User: The target is the N-terminal domain of Lon protease from Geobacter metallireducens. Where does this 87-residue minibinder sit on it?

Target sequence: LPLLPVRDVVVYPYMILPLFVGREISINAVDQALSRDRLIFLATQKEMGDEEPTPEGMYTVGTVAMIMRMLKLPDGRVKVLVQGLAKGLITEFVESKPAYTVRIERIVEPSVPEESLETEALMRAVKEQLTQIVSLGKAVSPEVLVIVENMQEPGSLADLIASNIGLKVDDAQALLEIIDPVQRLQKVNEHLNKEH

Starting binder: SPKELVDFFENFKEEAFKDIKSDPKNQPEKFKIYYYALIHMWIYVKTTEENDPEIREAIKRAVKKIFSVDPKYLKKFGKIYEKILNN

Folding the sequences together gives this model.
Amino acid sequence: LPLLPVRDVVVYPYMILPLFVGREISINAVDQALSRDRLIFLATQKEMGDEEPTPEGMYTVGTVAMIMRMLKLPDGRVKVLVQGLAKGLITEFVESKPAYTVRIERIVEPSVPEESLETEALMRAVKEQLTQIVSLGKAVSPEVLVIVENMQEPGSLADLIASNIGLKVDDAQALLEIIDPVQRLQKVNEHLNKEH
Amino acid sequence: SPKELVDFFENFKEEAFKDIKSDPKNQPEKFKIYYYALIHMWIYVKTTEENDPEIREAIKRAVKKIFSVDPKYLKKFGKIYEKILNN
């Protein structure tokens, strides 16, 4: 799978964002993905300023994404619109030129009992907290609330909220690496309490 | 231009429908994957400069196609389905 190193963001499943890609290795990764199945692996760099990241300079938990749109800019950069699909673990760096190619193992979340009262209470508390944040005119879009109120899975709820509350990269990566969906939602709630 | 995203959604819906139908054993999990993907696409389009009638209609067609897999999904997810289609 082609690897696209990202600098200032952690991409979660289902998250959609534009990426501006200027480095030759990253443009080559985009081209490889587009020539195949449009799938690309997004992994965050440990150091934002690293122009030529090595395997050791990247987090190994990242997200398989699909390229929805690509636009070549006059200055040679590429703007890509991506959507995260699934979490993955890099098990091997296969190639480093003309682009990084990696082998990925999909991360499977443990099942959550559907009728856990503790989980349901946590989900309600998180939804209420987010509603208050939006009603105070904070940076979270009201369109997100429409979805949040109808979500029934704690992992998906955690990832949606994390995508929209502007976490620091380190905190966002740590959240991505929490495999247990209830623990991940608990951690998101802690971040929401800090945001109010 | 809206054409690239419209073409993307038209292809996405056909591939998603085939993928869900071809694997009855995993149908509920596969449906959820495409369902959540479409929800986030809808939010993105509604909240950005991509908010174009042709793109919105392409999403609506994709939602209808995915839900046509089995009527039971309207019982489970009908509130969001209706919000997308009535927009």

Reply: The site joins strands carrying target Y14, I16, M68, R69 and Q83 to a helix-and-loop stretch that includes E143, I147 and E153. Binder helix 2 spans both, with helix 1 against the strands and helix 4 against the helical side. All structures and binding effects here come from computational prediction, not measurement.

User: The starting design is the current lead. In helix 2, A37 rests against target Y14 and makes a backbone hydrogen bond to target Q83. What does A37S do?

Reply: Predicted binding is about the same. Serine keeps the backbone bond, which needs no particular side chain, but loses the Y14 contact, while binder K46 meets target E143. Substitutions that only tie are not carried forward.

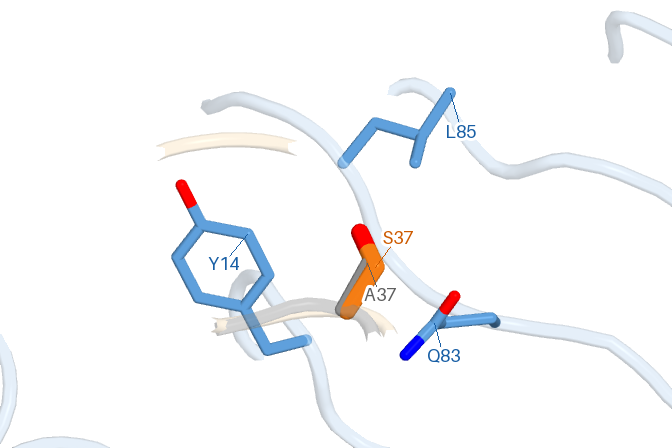
A37S beside target Y14, Q83 and L85, with the old side chain gray, the new one orange and target residues blue. These views use one predicted model apiece and draw its polar contacts as dashes; the text counts only contacts that most of the models share.

User: F9 in helix 1 only grazes target M68. What about F9W?

Reply: By the model, the mutant is about as likely to bind. The larger ring still just brushes M68, apparently adding little, and binder E4 loses its salt bridge to target R69.

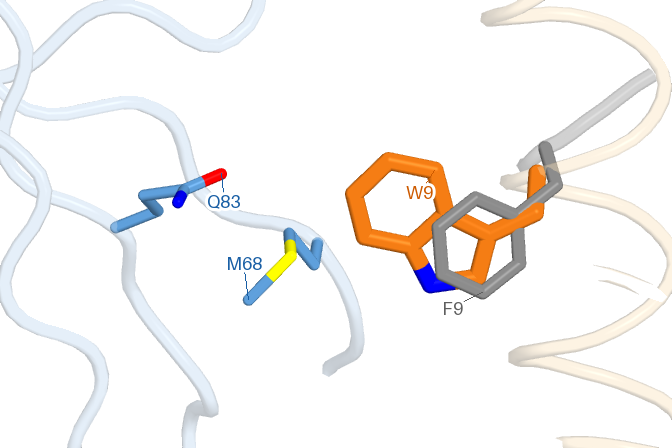
F9W with target M68 and Q83.

User: W42R replaces a helix 2 tryptophan that skims target E143 and I147. How does it fare?

Reply: It is computed to be neutral. Arginine finds no lasting contact. Shifts elsewhere may cancel out: for example, binder E49 replaces E50 in a salt bridge to target R69.

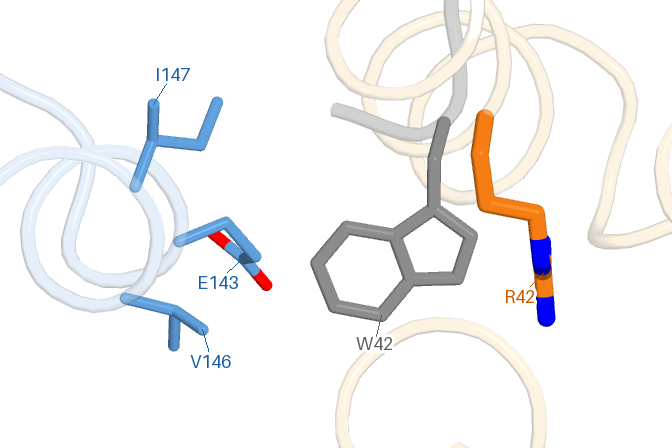
W42R with target E143, V146 and I147.

User: In helix 4, I80 lies against target I147 and N150. What happens with I80T?

Reply: Expected affinity hardly moves. Threonine trades that packing for a hydrogen bond to N150, plausibly an even exchange.

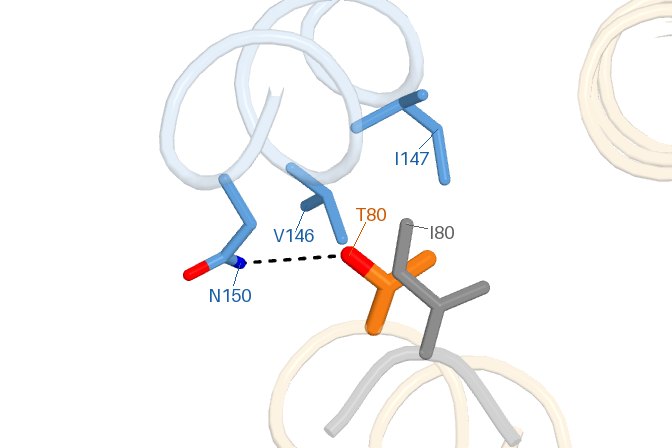
I80T with target V146, I147 and N150.

User: And L5W, where the helix 1 leucine leans on target R69?

Reply: This is a comparable predicted binder. Tryptophan reaches target M68 and L81 as well as R69, while binder S1 loses its backbone hydrogen bond to R69. Broader contact need not mean improvement.

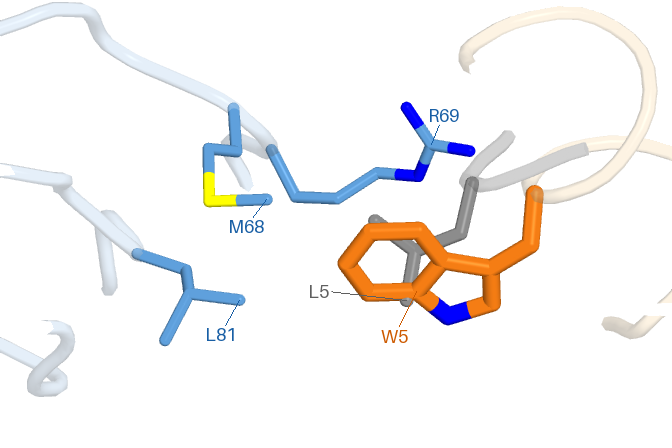
L5W with target M68, R69 and L81.

User: Y36 in helix 2 touches target Y14, M151 and S156. What does removing its hydroxyl with Y36F do?

Reply: Little changes in the predicted binding. Phenylalanine keeps those contacts and adds target E153, suggesting the hydroxyl is dispensable in this design.

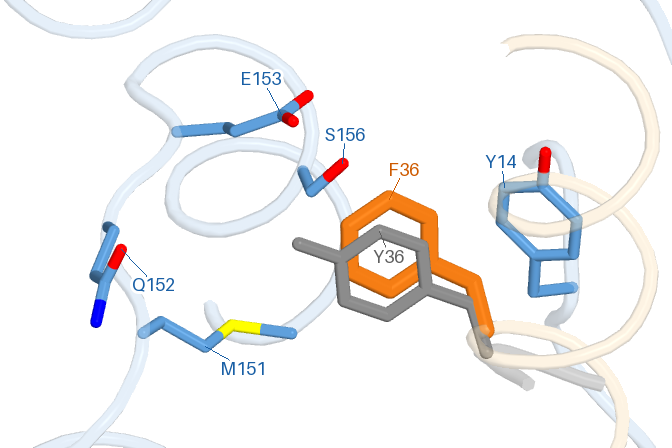
Y36F with target Y14, M151, E153 and S156.

User: Y44F makes the same change farther along helix 2, against target I16 and L81. What is the result?

Reply: The substitution is computed to be neutral. The ring still covers both hydrophobic residues, which is probably its main job. Binder S1 and E4 lose their bonds to target R69, and binder M41 leaves target M68.

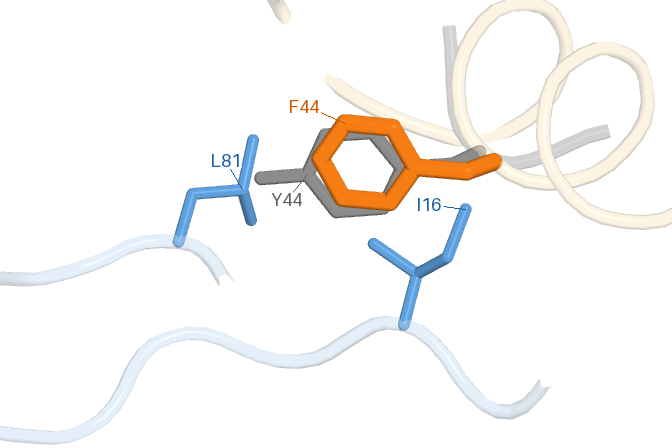
Y44F with target I16 and L81.

User: Binder loop residue E50 forms a salt bridge with target R69. How about E50Q?

Reply: Binding is about equally likely, by the model. Uncharged glutamine hardly reaches R69, and binder H40 loses its hydrogen bond to the target Y14 backbone. Neither interaction appears essential.

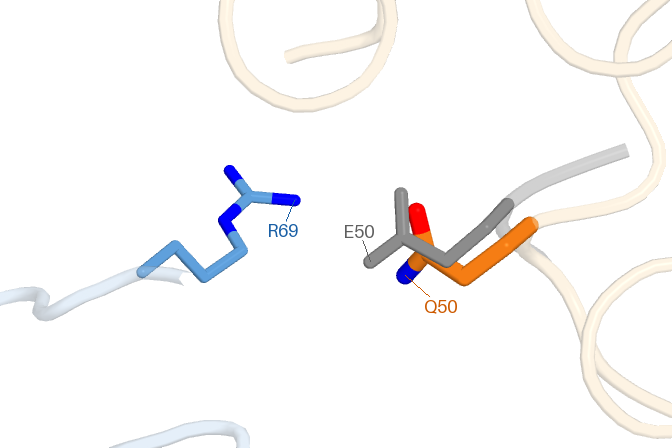
E50Q with target R69.

User: Besides making that bond, H40 in mid-helix 2 nestles against target Y14 and L160. What does H40D do?

Reply: The mutant is a far poorer predicted binder and is dropped. The model cannot place it reliably, so its contacts are unknown. A likely cause is the cost of burying a short, charged side chain against a largely hydrophobic surface.

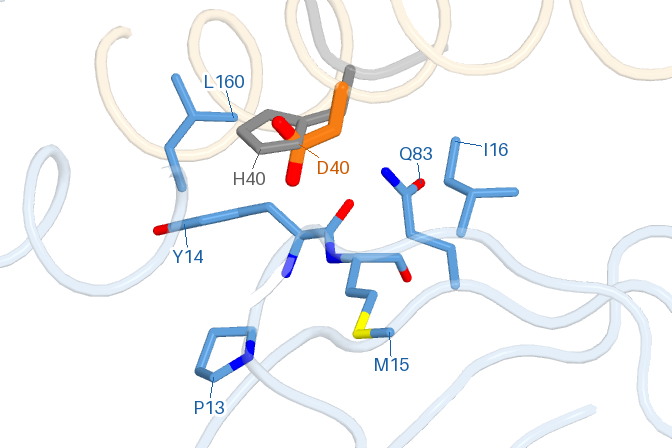
H40D with target Y14, M15, I16 and L160.

User: I33, earlier in helix 2, lightly brushes target Y14 and R106. What about I33D?

Reply: It is expected to enhance affinity, and this mutant becomes the current lead. Aspartate hydrogen-bonds to Y14, which isoleucine's side chain cannot do. That probably explains the gain, which comes despite binder E4 losing its salt bridge to target R69.

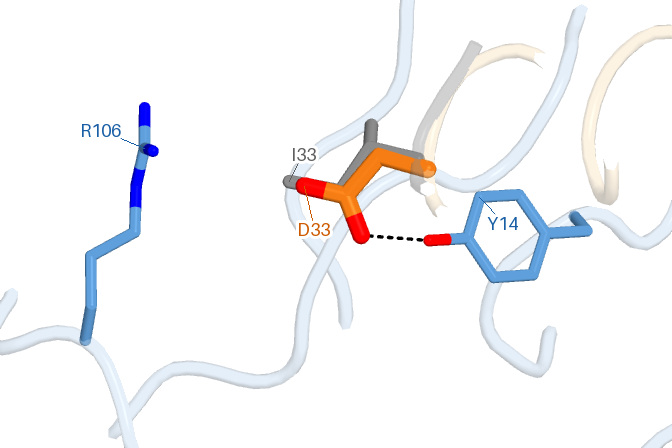
I33D with target Y14 and R106.

User: With D33 in place, what if H40F replaces the histidine that bonds to target Y14 and touches target L160?

Reply: Predicted binding matches the current lead's, so histidine stays. Phenylalanine loses the hydrogen bond but still contacts Y14 and L160, while some packing elsewhere lapses, including binder I80 against target I147. Taken with H40D, this suggests that an uncharged ring matters more here than the bond.

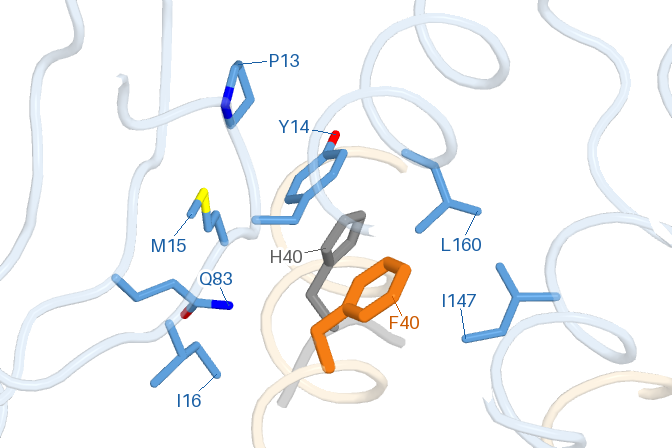
H40F with target Y14, I16, I147 and L160.

User: A37 still has its contact with target Y14 and backbone bond to target Q83. How does A37R fare?

Reply: This mutant is more likely to bind, by the model, and becomes the current lead, carrying D33 and R37. Arginine keeps the backbone bond, adds another hydrogen bond to Q83, and lies along target Y14, Q83 and L85. Binder D33 also settles against Y14, while binder M41 leaves Q83. A long nonpolar stem with a polar tip seems to suit this mixed surface.

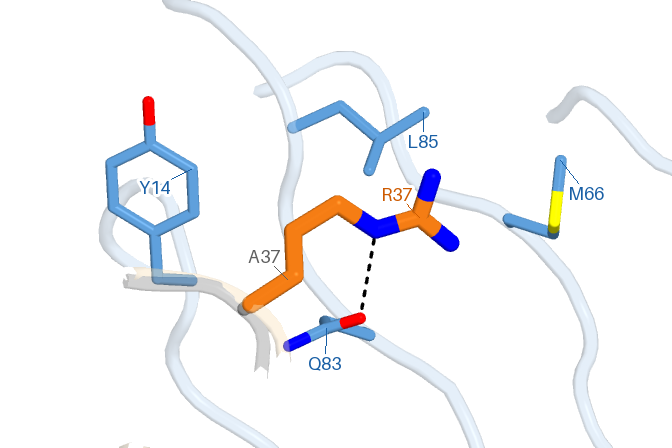
A37R with target Y14, M66, Q83 and L85.

User: F77 in helix 4 has no consistent contact with the target. What does F77Y do?

Reply: It leaves expected affinity essentially unchanged. Tyrosine makes no stable contact either, so its hydroxyl presumably has no target partner.

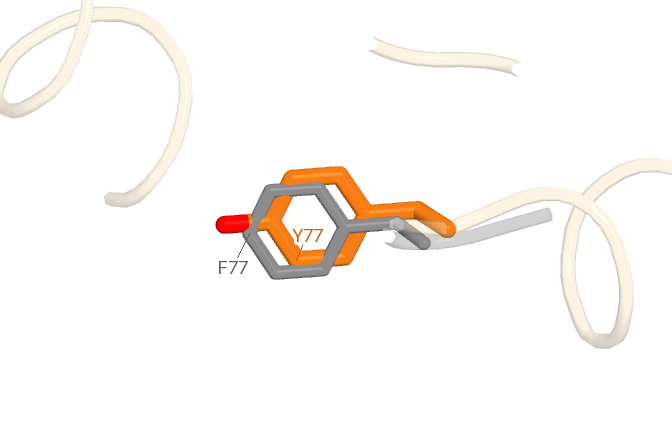
F77Y, with no target residue near enough to draw.

User: What about Y36L, removing the ring that meets target Y14, M151 and S156?

Reply: The mutant is a similar predicted binder. Leucine retains Y14 and S156 but loses M151. As phenylalanine is also tolerated, hydrophobic bulk may be enough here.

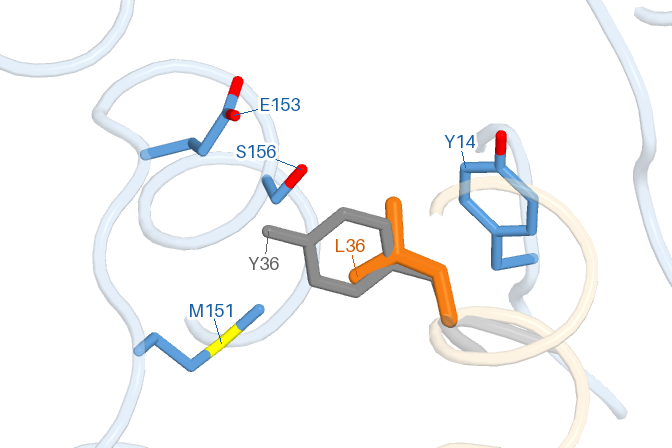
Y36L with target Y14, M151, E153 and S156.

User: R37 lies across target Y14, Q83 and L85 and bonds to Q83. What follows from R37S?

Reply: It is computed to be unfavorable, so arginine stays. Serine retains only the backbone bond to Q83. Binder D33 also stops packing against target Y14, as does binder F9 against target M68. Serine, like alanine, is probably too short to span this patch.

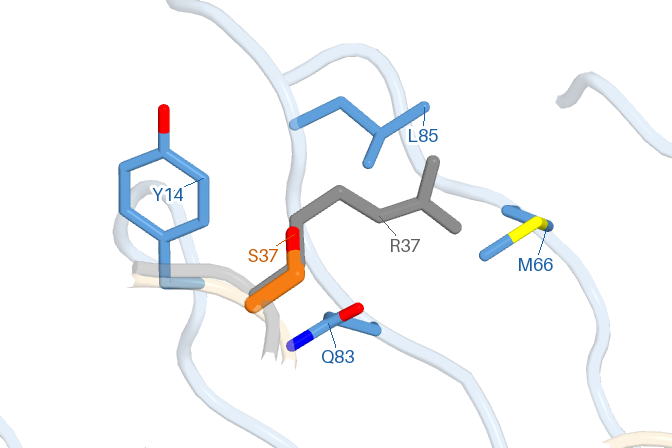
R37S with target Y14, M66, Q83 and L85.

User: K32 in helix 2 touches target E153 and forms a salt bridge with it. And K32N?

Reply: By the model, binding is about as likely as before. Asparagine scarcely reaches E153, while binder K46 gains contact with target E143. The bridge may be worth little because water competes for both charges.

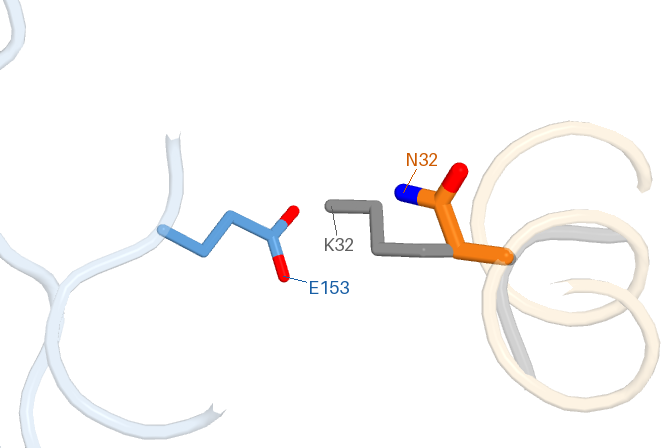
K32N with target E153.

User: The binder's K83, in helix 4, rests on target V146. What does K83H do?

Reply: It gives a better predicted binder, which becomes the current lead. Histidine keeps V146 and both touches and hydrogen-bonds to target E143. Binder W42 also bonds to E143, binder K46 contacts it, and binder Y36 bonds to target E153. Meanwhile, binder F9, I39 and T47 lose their respective contacts with target M68, I147 and E143. The new polar network plausibly outweighs those losses.

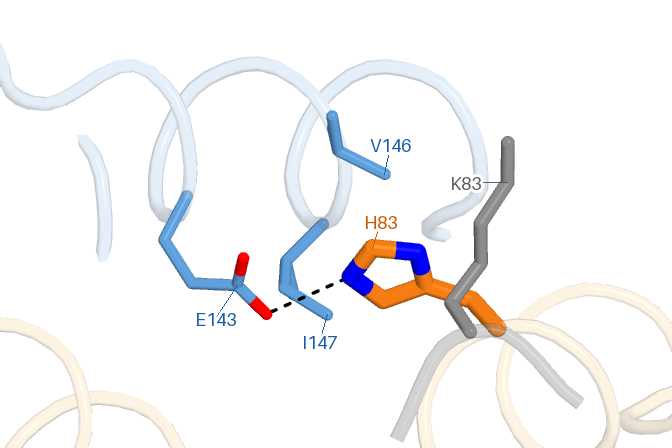
K83H with target E143, V146 and I147.

User: Which design is best overall?

Reply: The one combining I33D, A37R and K83H. It is a far better predicted binder than the start, with a confidently modelled interface.

Final binder: SPKELVDFFENFKEEAFKDIKSDPKNQPEKFKDYYYRLIHMWIYVKTTEENDPEIREAIKRAVKKIFSVDPKYLKKFGKIYEHILNN

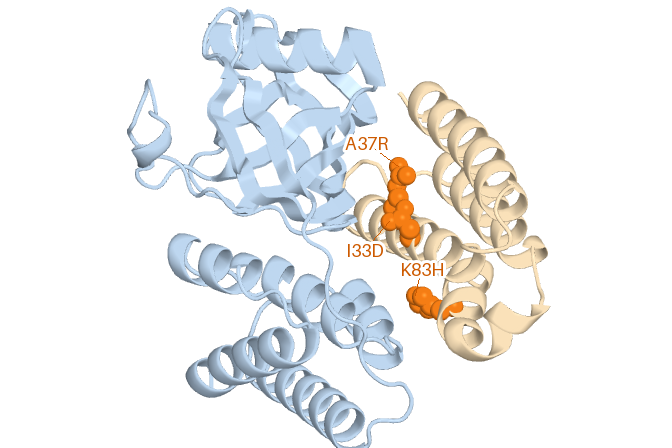
The whole final complex, with the target pale blue, the binder pale orange and the side chains changed by I33D, A37R and K83H as orange spheres.

User: What does this target want from a binder?

Reply: The predictions favor a helix 2 built around target Y14: aspartate at binder position 33 to hydrogen-bond with it, arginine at 37 to reach across to target Q83 and L85, and histidine or phenylalanine at 40. In helix 4, they favor histidine at 83, facing target E143 and V146.

Hydrophobic packing surrounds these positions. Binder position 36 accepts tyrosine, phenylalanine or leucine, and 44 accepts tyrosine or phenylalanine. Binder F8, M41 and I43 also cover nonpolar target residues, though no substitution tests them.

The predictions argue against a small residue at binder position 37 and, most strongly, against aspartate at 40. They show no benefit from tryptophan at 5 or 9, and little cost from losing the salt bridge at either 32 or 50.